# Changing a minibinder against a Thermotoga DUF933 protein

The binder covers a mostly helical surface of a DUF933 domain-containing protein from an unclassified Thermotoga. Phenylalanines, leucines and a valine lie among charged residues there, with loops and strands alongside. The binder, an 85-residue minibinder, meets this surface with three strands and two helices. All structures and binding effects described here are inferred by computation, not measured.

Target sequence: MKLEEELKFLPEEEAEVFRREYNLFGDKRKEFFEKVLKLLNLIRFLTATQNEARSWTIKKGSTAYEAAGLIHSDIQKGFIKVEVIPFERYVEFGSLKKAREAGAVETHGKDYIVREGDVIHFLFRA

Starting binder: QDSMTFVVFGLNIELTFDDEGNGSLFPRPINGSDSEEDRKEIRKNLKKLEKWIEKLLEDEDVPEDDKIALRILLYMVRRWFKKNQ

Each variant is made from the template, the best design so far, which at first is the starting binder. Changes are always in the binder, and target residues are marked as such.

1. G23->R + D65->T. The backbone of G23, in strand 3, hydrogen-bonds to target Y22, while D65 in helix 2 grazes target K35. Bearing these substitutions, the binder is predicted to bind less strongly. R23 lies against target Y22 and F25 and bonds to the former's backbone, and T65 still grazes target K35. The binder shifts, gaining some contacts but losing others with target L24, F32 and L39, so making room for arginine may cost more than it returns.

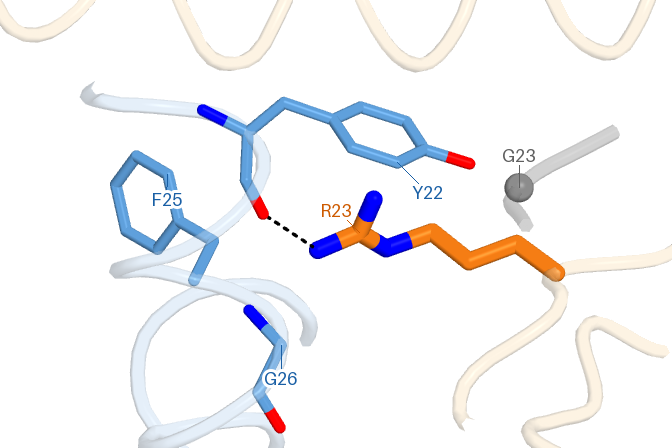
G23->R near target Y22, F25 and G26, with the old side chain gray, the new one orange and target residues blue. In every panel, a dashed line is a polar contact in that particular model; the text goes by what most predictions agree on, which may be fewer bonds.

2. F17->E + G21->W. F17 in strand 2 nestles among target L24, R29, F32 and F33, and G21 in strand 3 hydrogen-bonds to target L24, backbone to backbone. Predicted binding after these changes is far worse than the template's. No reliable bound arrangement emerges. Burying a charge among hydrophobic residues could be responsible, as could crowding a close backbone contact with tryptophan.

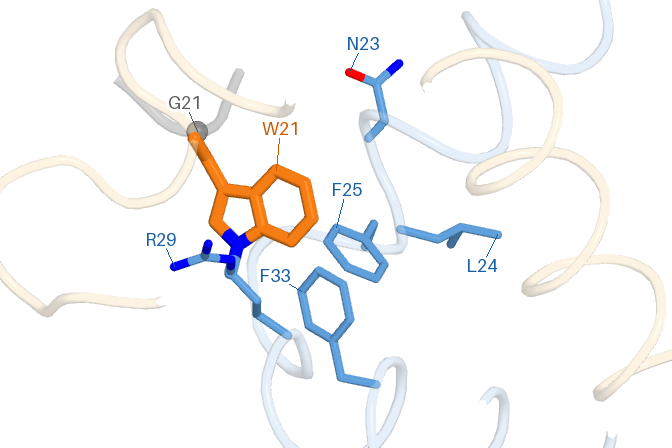
G21->W with target N23, L24, F25, R29 and F33.

3. D2->E + Y75->I + K82->N. Loop residue D2 forms a salt bridge with target R29. In helix 2, Y75 rests on target L10, F18 and Y22, and K82 brushes target F9. On this prediction, the changes would make binding about the same, and the template stays. E2 gives up the bridge and only skims target F33, I75 keeps target F18 and Y22, and N82 has no lasting partner. Neither the bridge nor the aromatic ring appears essential.

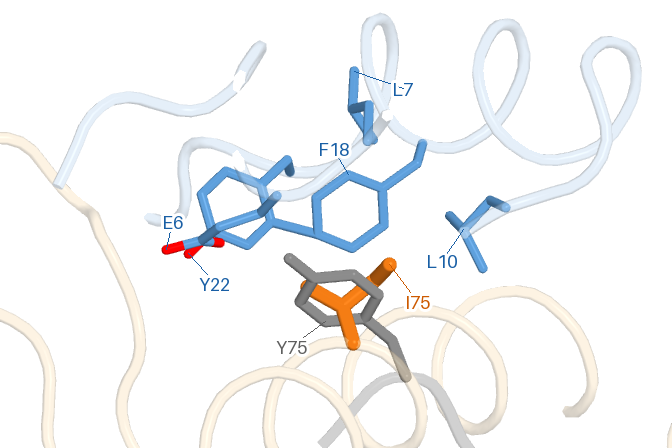
Y75->I with target E6, L7, L10, F18 and Y22.

4. D19->N + Y75->R. D19, in a loop, just reaches target F25, while Y75 covers target L10, F18 and Y22. If you make these changes, predicted binding roughly stays put, and neither is kept. N19 lightly meets target F25 and R29, and R75 retains only target F18. The tyrosine's wider coverage seems to contribute little.

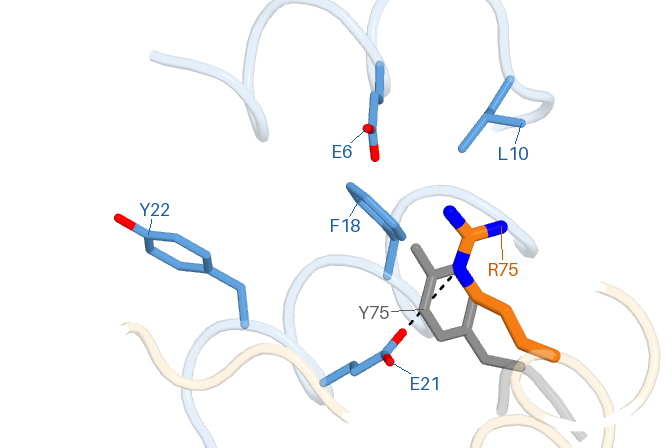
Y75->R with target E6, L10, F18, E21 and Y22.

5. L15->A + I72->L. L15 in strand 2 contacts target F32 and F33, and I72 in helix 2 contacts target E21, L24 and F32. With these substitutions, the binder is expected to bind less strongly. A15 hardly reaches target F33, whereas L72 holds on to target L24 and F32. A gap left by alanine beside the phenylalanines is the likelier cause, though neither change is tested alone.

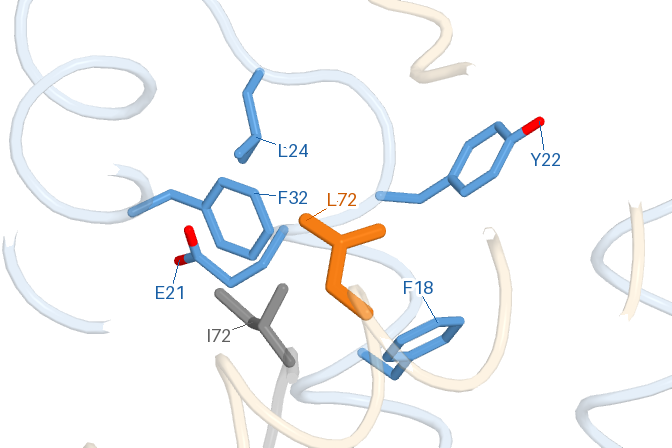
I72->L with target F18, E21, Y22, L24 and F32.

6. V7->T + L15->Y. V7 in strand 1 skims target L42 and T57, and L15 sits against target F32 and F33. Computed binding afterward is far worse than the template's. T7 gains a hydrogen bond from its backbone to target T57 and touches target L70. Y15 keeps only target F32, and binder I72 loses target L24. The larger, more polar tyrosine may fit poorly where leucine sat.

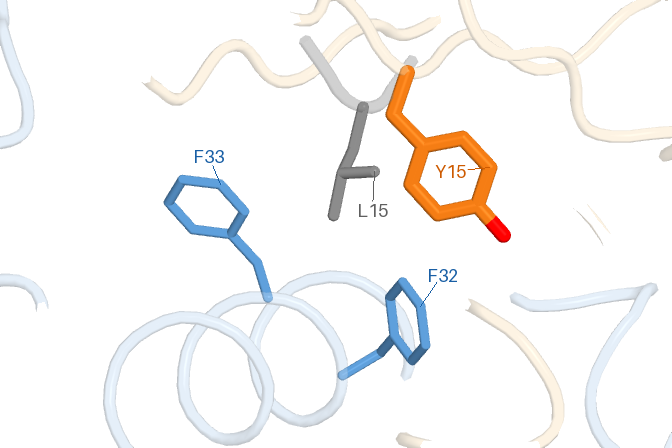
L15->Y with target F32 and F33.

7. I72->V + Y75->D. Along helix 2, I72 meets target E21, L24 and F32, and Y75 meets target L10, F18 and Y22. By this prediction, the pair would leave binding much the same, so the template stands. V72 contacts target Y22 and F32, while D75 has no stable contact. This suggests that a smaller hydrophobic residue suffices at 72 and that the contacts at 75 are dispensable.

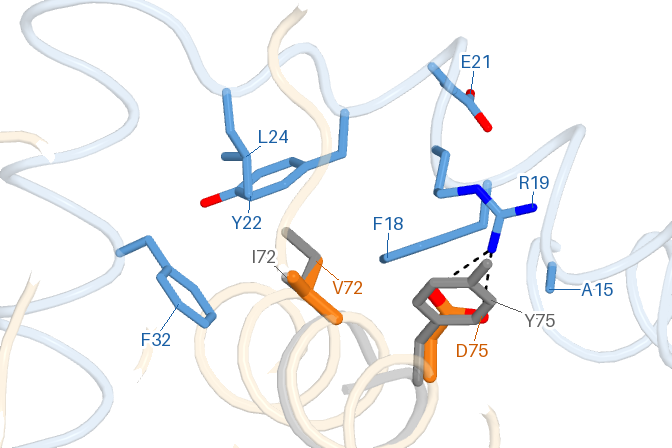
I72->V + Y75->D with target A15, F18, R19, E21, Y22, L24 and F32.

8. F6->K + I68->Y. F6 in strand 1 lies among target V36, L40, L42 and T57, and I68 in helix 2 leans on target E21. If you make these changes, predicted binding drops sharply. The binder can no longer be placed with confidence. Lysine's charge probably suits the largely hydrophobic pocket poorly, although the bulky tyrosine may contribute.

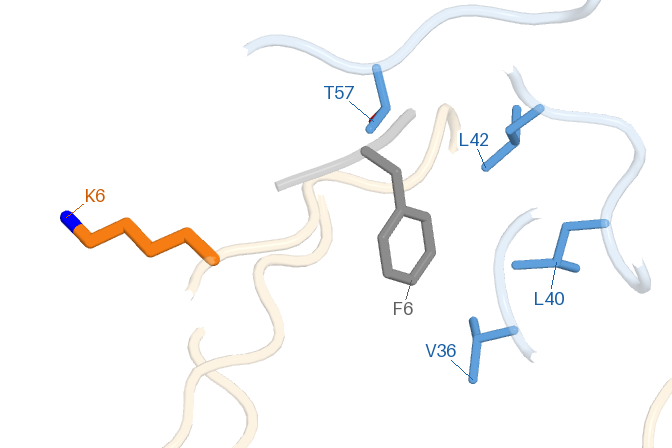
F6->K with target V36, L40, L42 and T57, the variant laid onto the template's pose.

9. L70->Q + L73->I. In helix 2, binder L70 contacts target L39, and L73 grazes target F32 and V36. Carrying both substitutions, the binder is modelled as binding less strongly. Q70 still meets target L39, and I73 sits more firmly on target F32 and V36. However, binder D66 loses target L39 and its salt bridge to target K35, and binder M76 loses target F32. A polar residue and a beta-branched one may together alter how the helix sits.

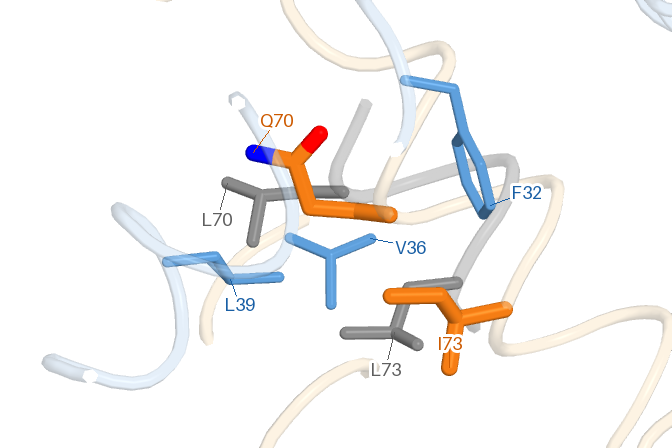
L70->Q + L73->I with target F32, V36 and L39.

10. V7->Q + F81->L. V7 has only glancing contact with target L42 and T57, and F81 in helix 2 has no steady partner on the target. Predicted binding after these changes is better than the template's, and this variant becomes the template. Q7 lies against target W56 and L70 and hydrogen-bonds with both the backbone and side chain of target T57. L81 stays out of contact. Glutamine's reach and amide group plausibly explain the gain, though the changes are not separated.

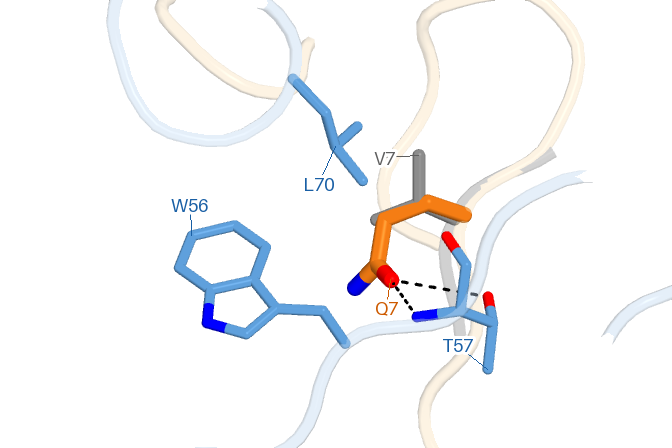
V7->Q with target W56, T57 and L70, the earlier binder laid onto the variant's pose.

11. I68->E + K82->R. In this template, I68 touches target V17 and E21, and K82 makes no lasting contact. On this prediction, the changes would make binding stronger, and both are carried forward. Neither new side chain engages the target steadily. Elsewhere, binder D66 gains a salt bridge to target K38, binder R71 loses one to target E14, and binder R71 and I72 leave target F18. These mixed shifts do not clearly explain the gain.

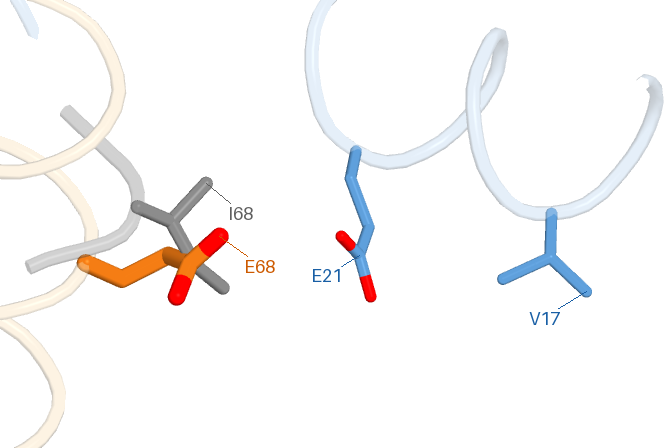
I68->E with target V17 and E21.

12. E68->P + R82->P. Both positions are in helix 2, and neither has a steady target contact. If you make these changes, computed binding goes down. P68 touches target E21, P82 stays clear, and binder I72 loses target L24. Proline lacks the backbone hydrogen that helps hold a helix together, so a distorted helix is a reasonable suspicion.

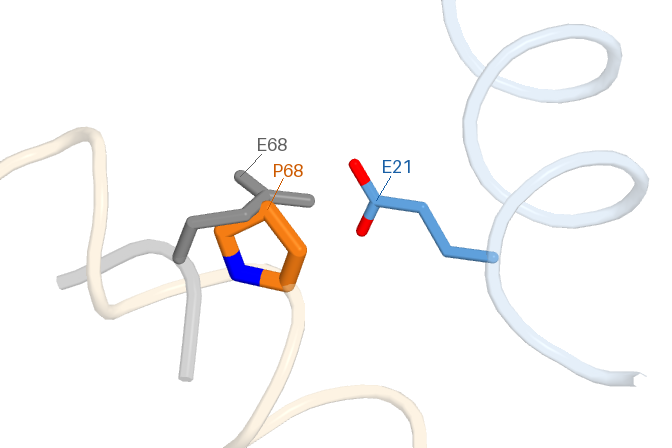
E68->P with target E21.

13. N12->Y + L56->F. N12 in strand 2 brushes target R54, and L56 in helix 1 brushes target L39 and L40. Bearing these substitutions, the binder is predicted to bind far less strongly. Neither ring finds a stable target contact, and binder Q7 loses target W56 along with its side-chain hydrogen bonds to target T57. The added bulk may disturb that part of the interface indirectly.

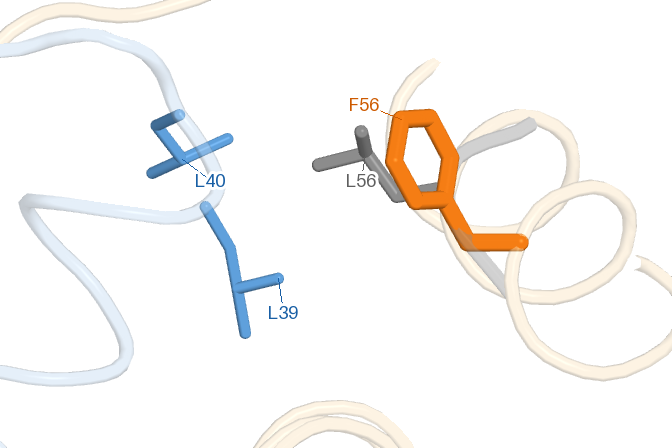
L56->F with target L39 and L40.

14. Q1->D + F6->H. Q1, at the start of the chain, rests on target F33, and F6 now contacts target V36, L37, L40, L42 and T57. Modelled binding after these changes is far worse than the template's. No dependable placement is found. Histidine is aromatic but polar, and together with the lysine variant this suggests that position 6 needs hydrophobicity. The new charge at position 1 may also matter.

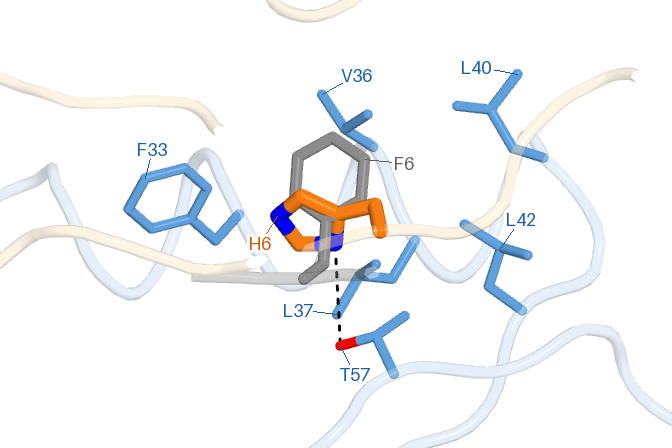
F6->H with target F33, V36, L37, L40, L42 and T57.

15. L70->I + M76->V. From helix 2, binder L70 reaches target L39 and M76 reaches target F32. By this prediction, the pair would make binding much weaker. I70 keeps its partner, but V76 falls short. Binder F6 and L73 also lose target V36, and the backbone of binder D18 loses its bond to target R29. Beta-branched residues tend to suit helices less well and may unsettle the packing here.

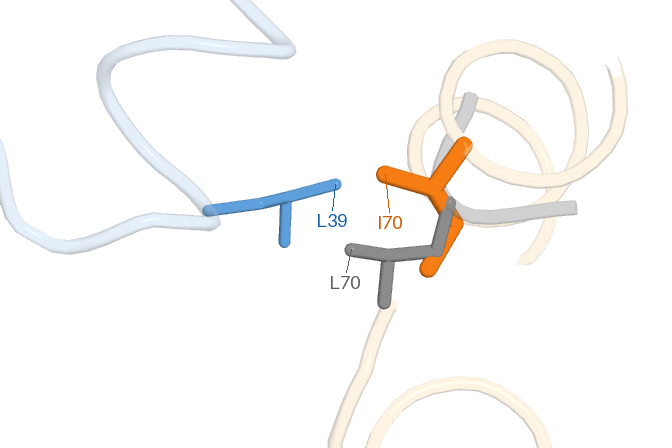
L70->I with target L39.

16. F6->I + P29->V + W52->E. F6 spans target V36, L37, L40, L42 and T57, P29 in strand 3 has no steady contact, and W52 in helix 1 touches target L40. If you make these changes, predicted binding goes up, and all three enter the template. I6 keeps only target L42 and T57, while V29 and E52 have no stable partners. Binder N31 gains a hydrogen bond to the backbone of target I71, and binder L15 loses target F32. Removing proline may free the nearby loop to form that bond, but no single change can be credited.

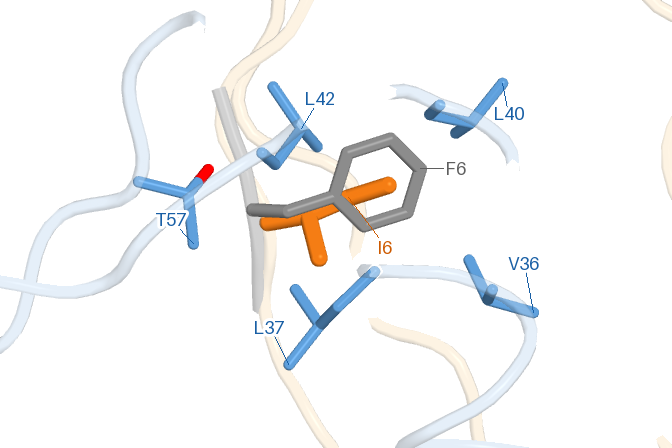
F6->I with target V36, L37, L40, L42 and T57.

17. N22->Y + M76->F + K83->Y. N22 in strand 3 grazes target N23. In helix 2, M76 contacts target F32 and K83 just reaches target E6. With these substitutions, the binder is expected to bind far less strongly. Y22 has no lasting contact, F76 meets target F18 instead, and Y83 still skims target E6. Despite some gains elsewhere, binder G21 loses its backbone bond to target L24, and binder Q1 and M4 lose target F33 and L37, respectively. The rings may be too bulky for the original fit.

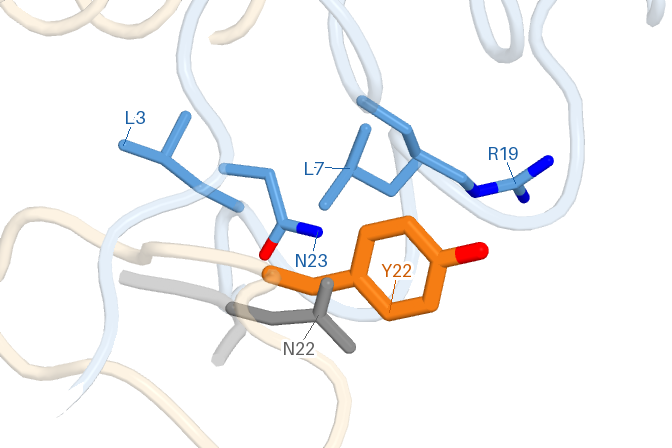
N22->Y with target L3, L7, R19 and N23.

18. V8->Y + F9->A + D59->N. V8 is in strand 1, F9 and D59 are in loops, and none touches the target steadily. Predicted binding after these changes is worse than the template's. The new residues also stay off the target, so contacts do not explain the result. An effect on the binder's own fold is possible.

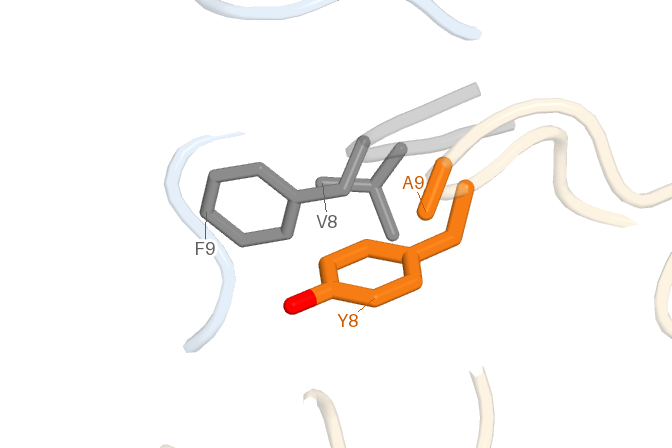
V8->Y + F9->A, with no target residue close enough to be drawn.

The best design overall is variant 16, which is predicted to bind far better than the starting binder and has a confidently modelled interface. It carries F6->I + V7->Q + P29->V + W52->E + I68->E + F81->L + K82->R.

Final binder: QDSMTIQVFGLNIELTFDDEGNGSLFPRVINGSDSEEDRKEIRKNLKKLEKEIEKLLEDEDVPEDDKEALRILLYMVRRWLRKNQ

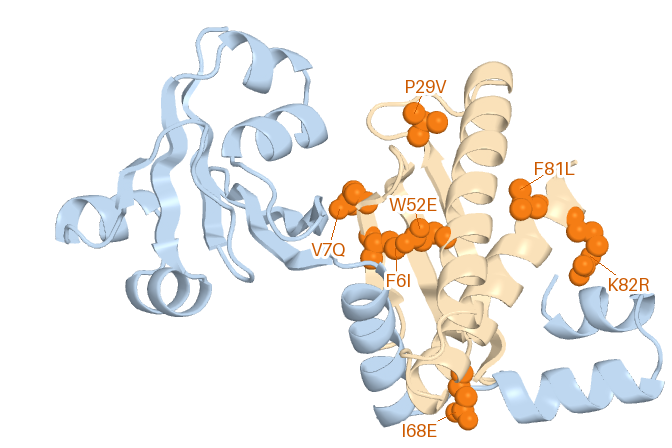
The whole final complex, with the target pale blue, the binder pale orange and side chains that differ from the start as orange spheres.

Against this target, the predictions favor hydrophobic cover for the helix bearing target F32, F33, V36, L37, L39 and L40. Binder M4, F17, L49, L56, A69, L70, I72, L73 and M76 supply it. They also favor leucine at binder position 15 and a hydrophobic residue at 6, where isoleucine serves without a ring. Around this core, they favor glutamine at 7 to reach target W56 and T57, and glycine at 21 for the backbone bond to target L24. Binder N31 adds a hydrogen bond to target I71, and the acidic binder D66 pairs with target K38. Binder position 75 accepts very different side chains.

Because every variant combines changes, lessons about single positions remain inferences. With that caution, the predictions argue against charged or polar residues at binder positions 6 and 17, added bulk at 21 to 23, rings at 12 and 56, replacing L70 or M76, and prolines in helix 2.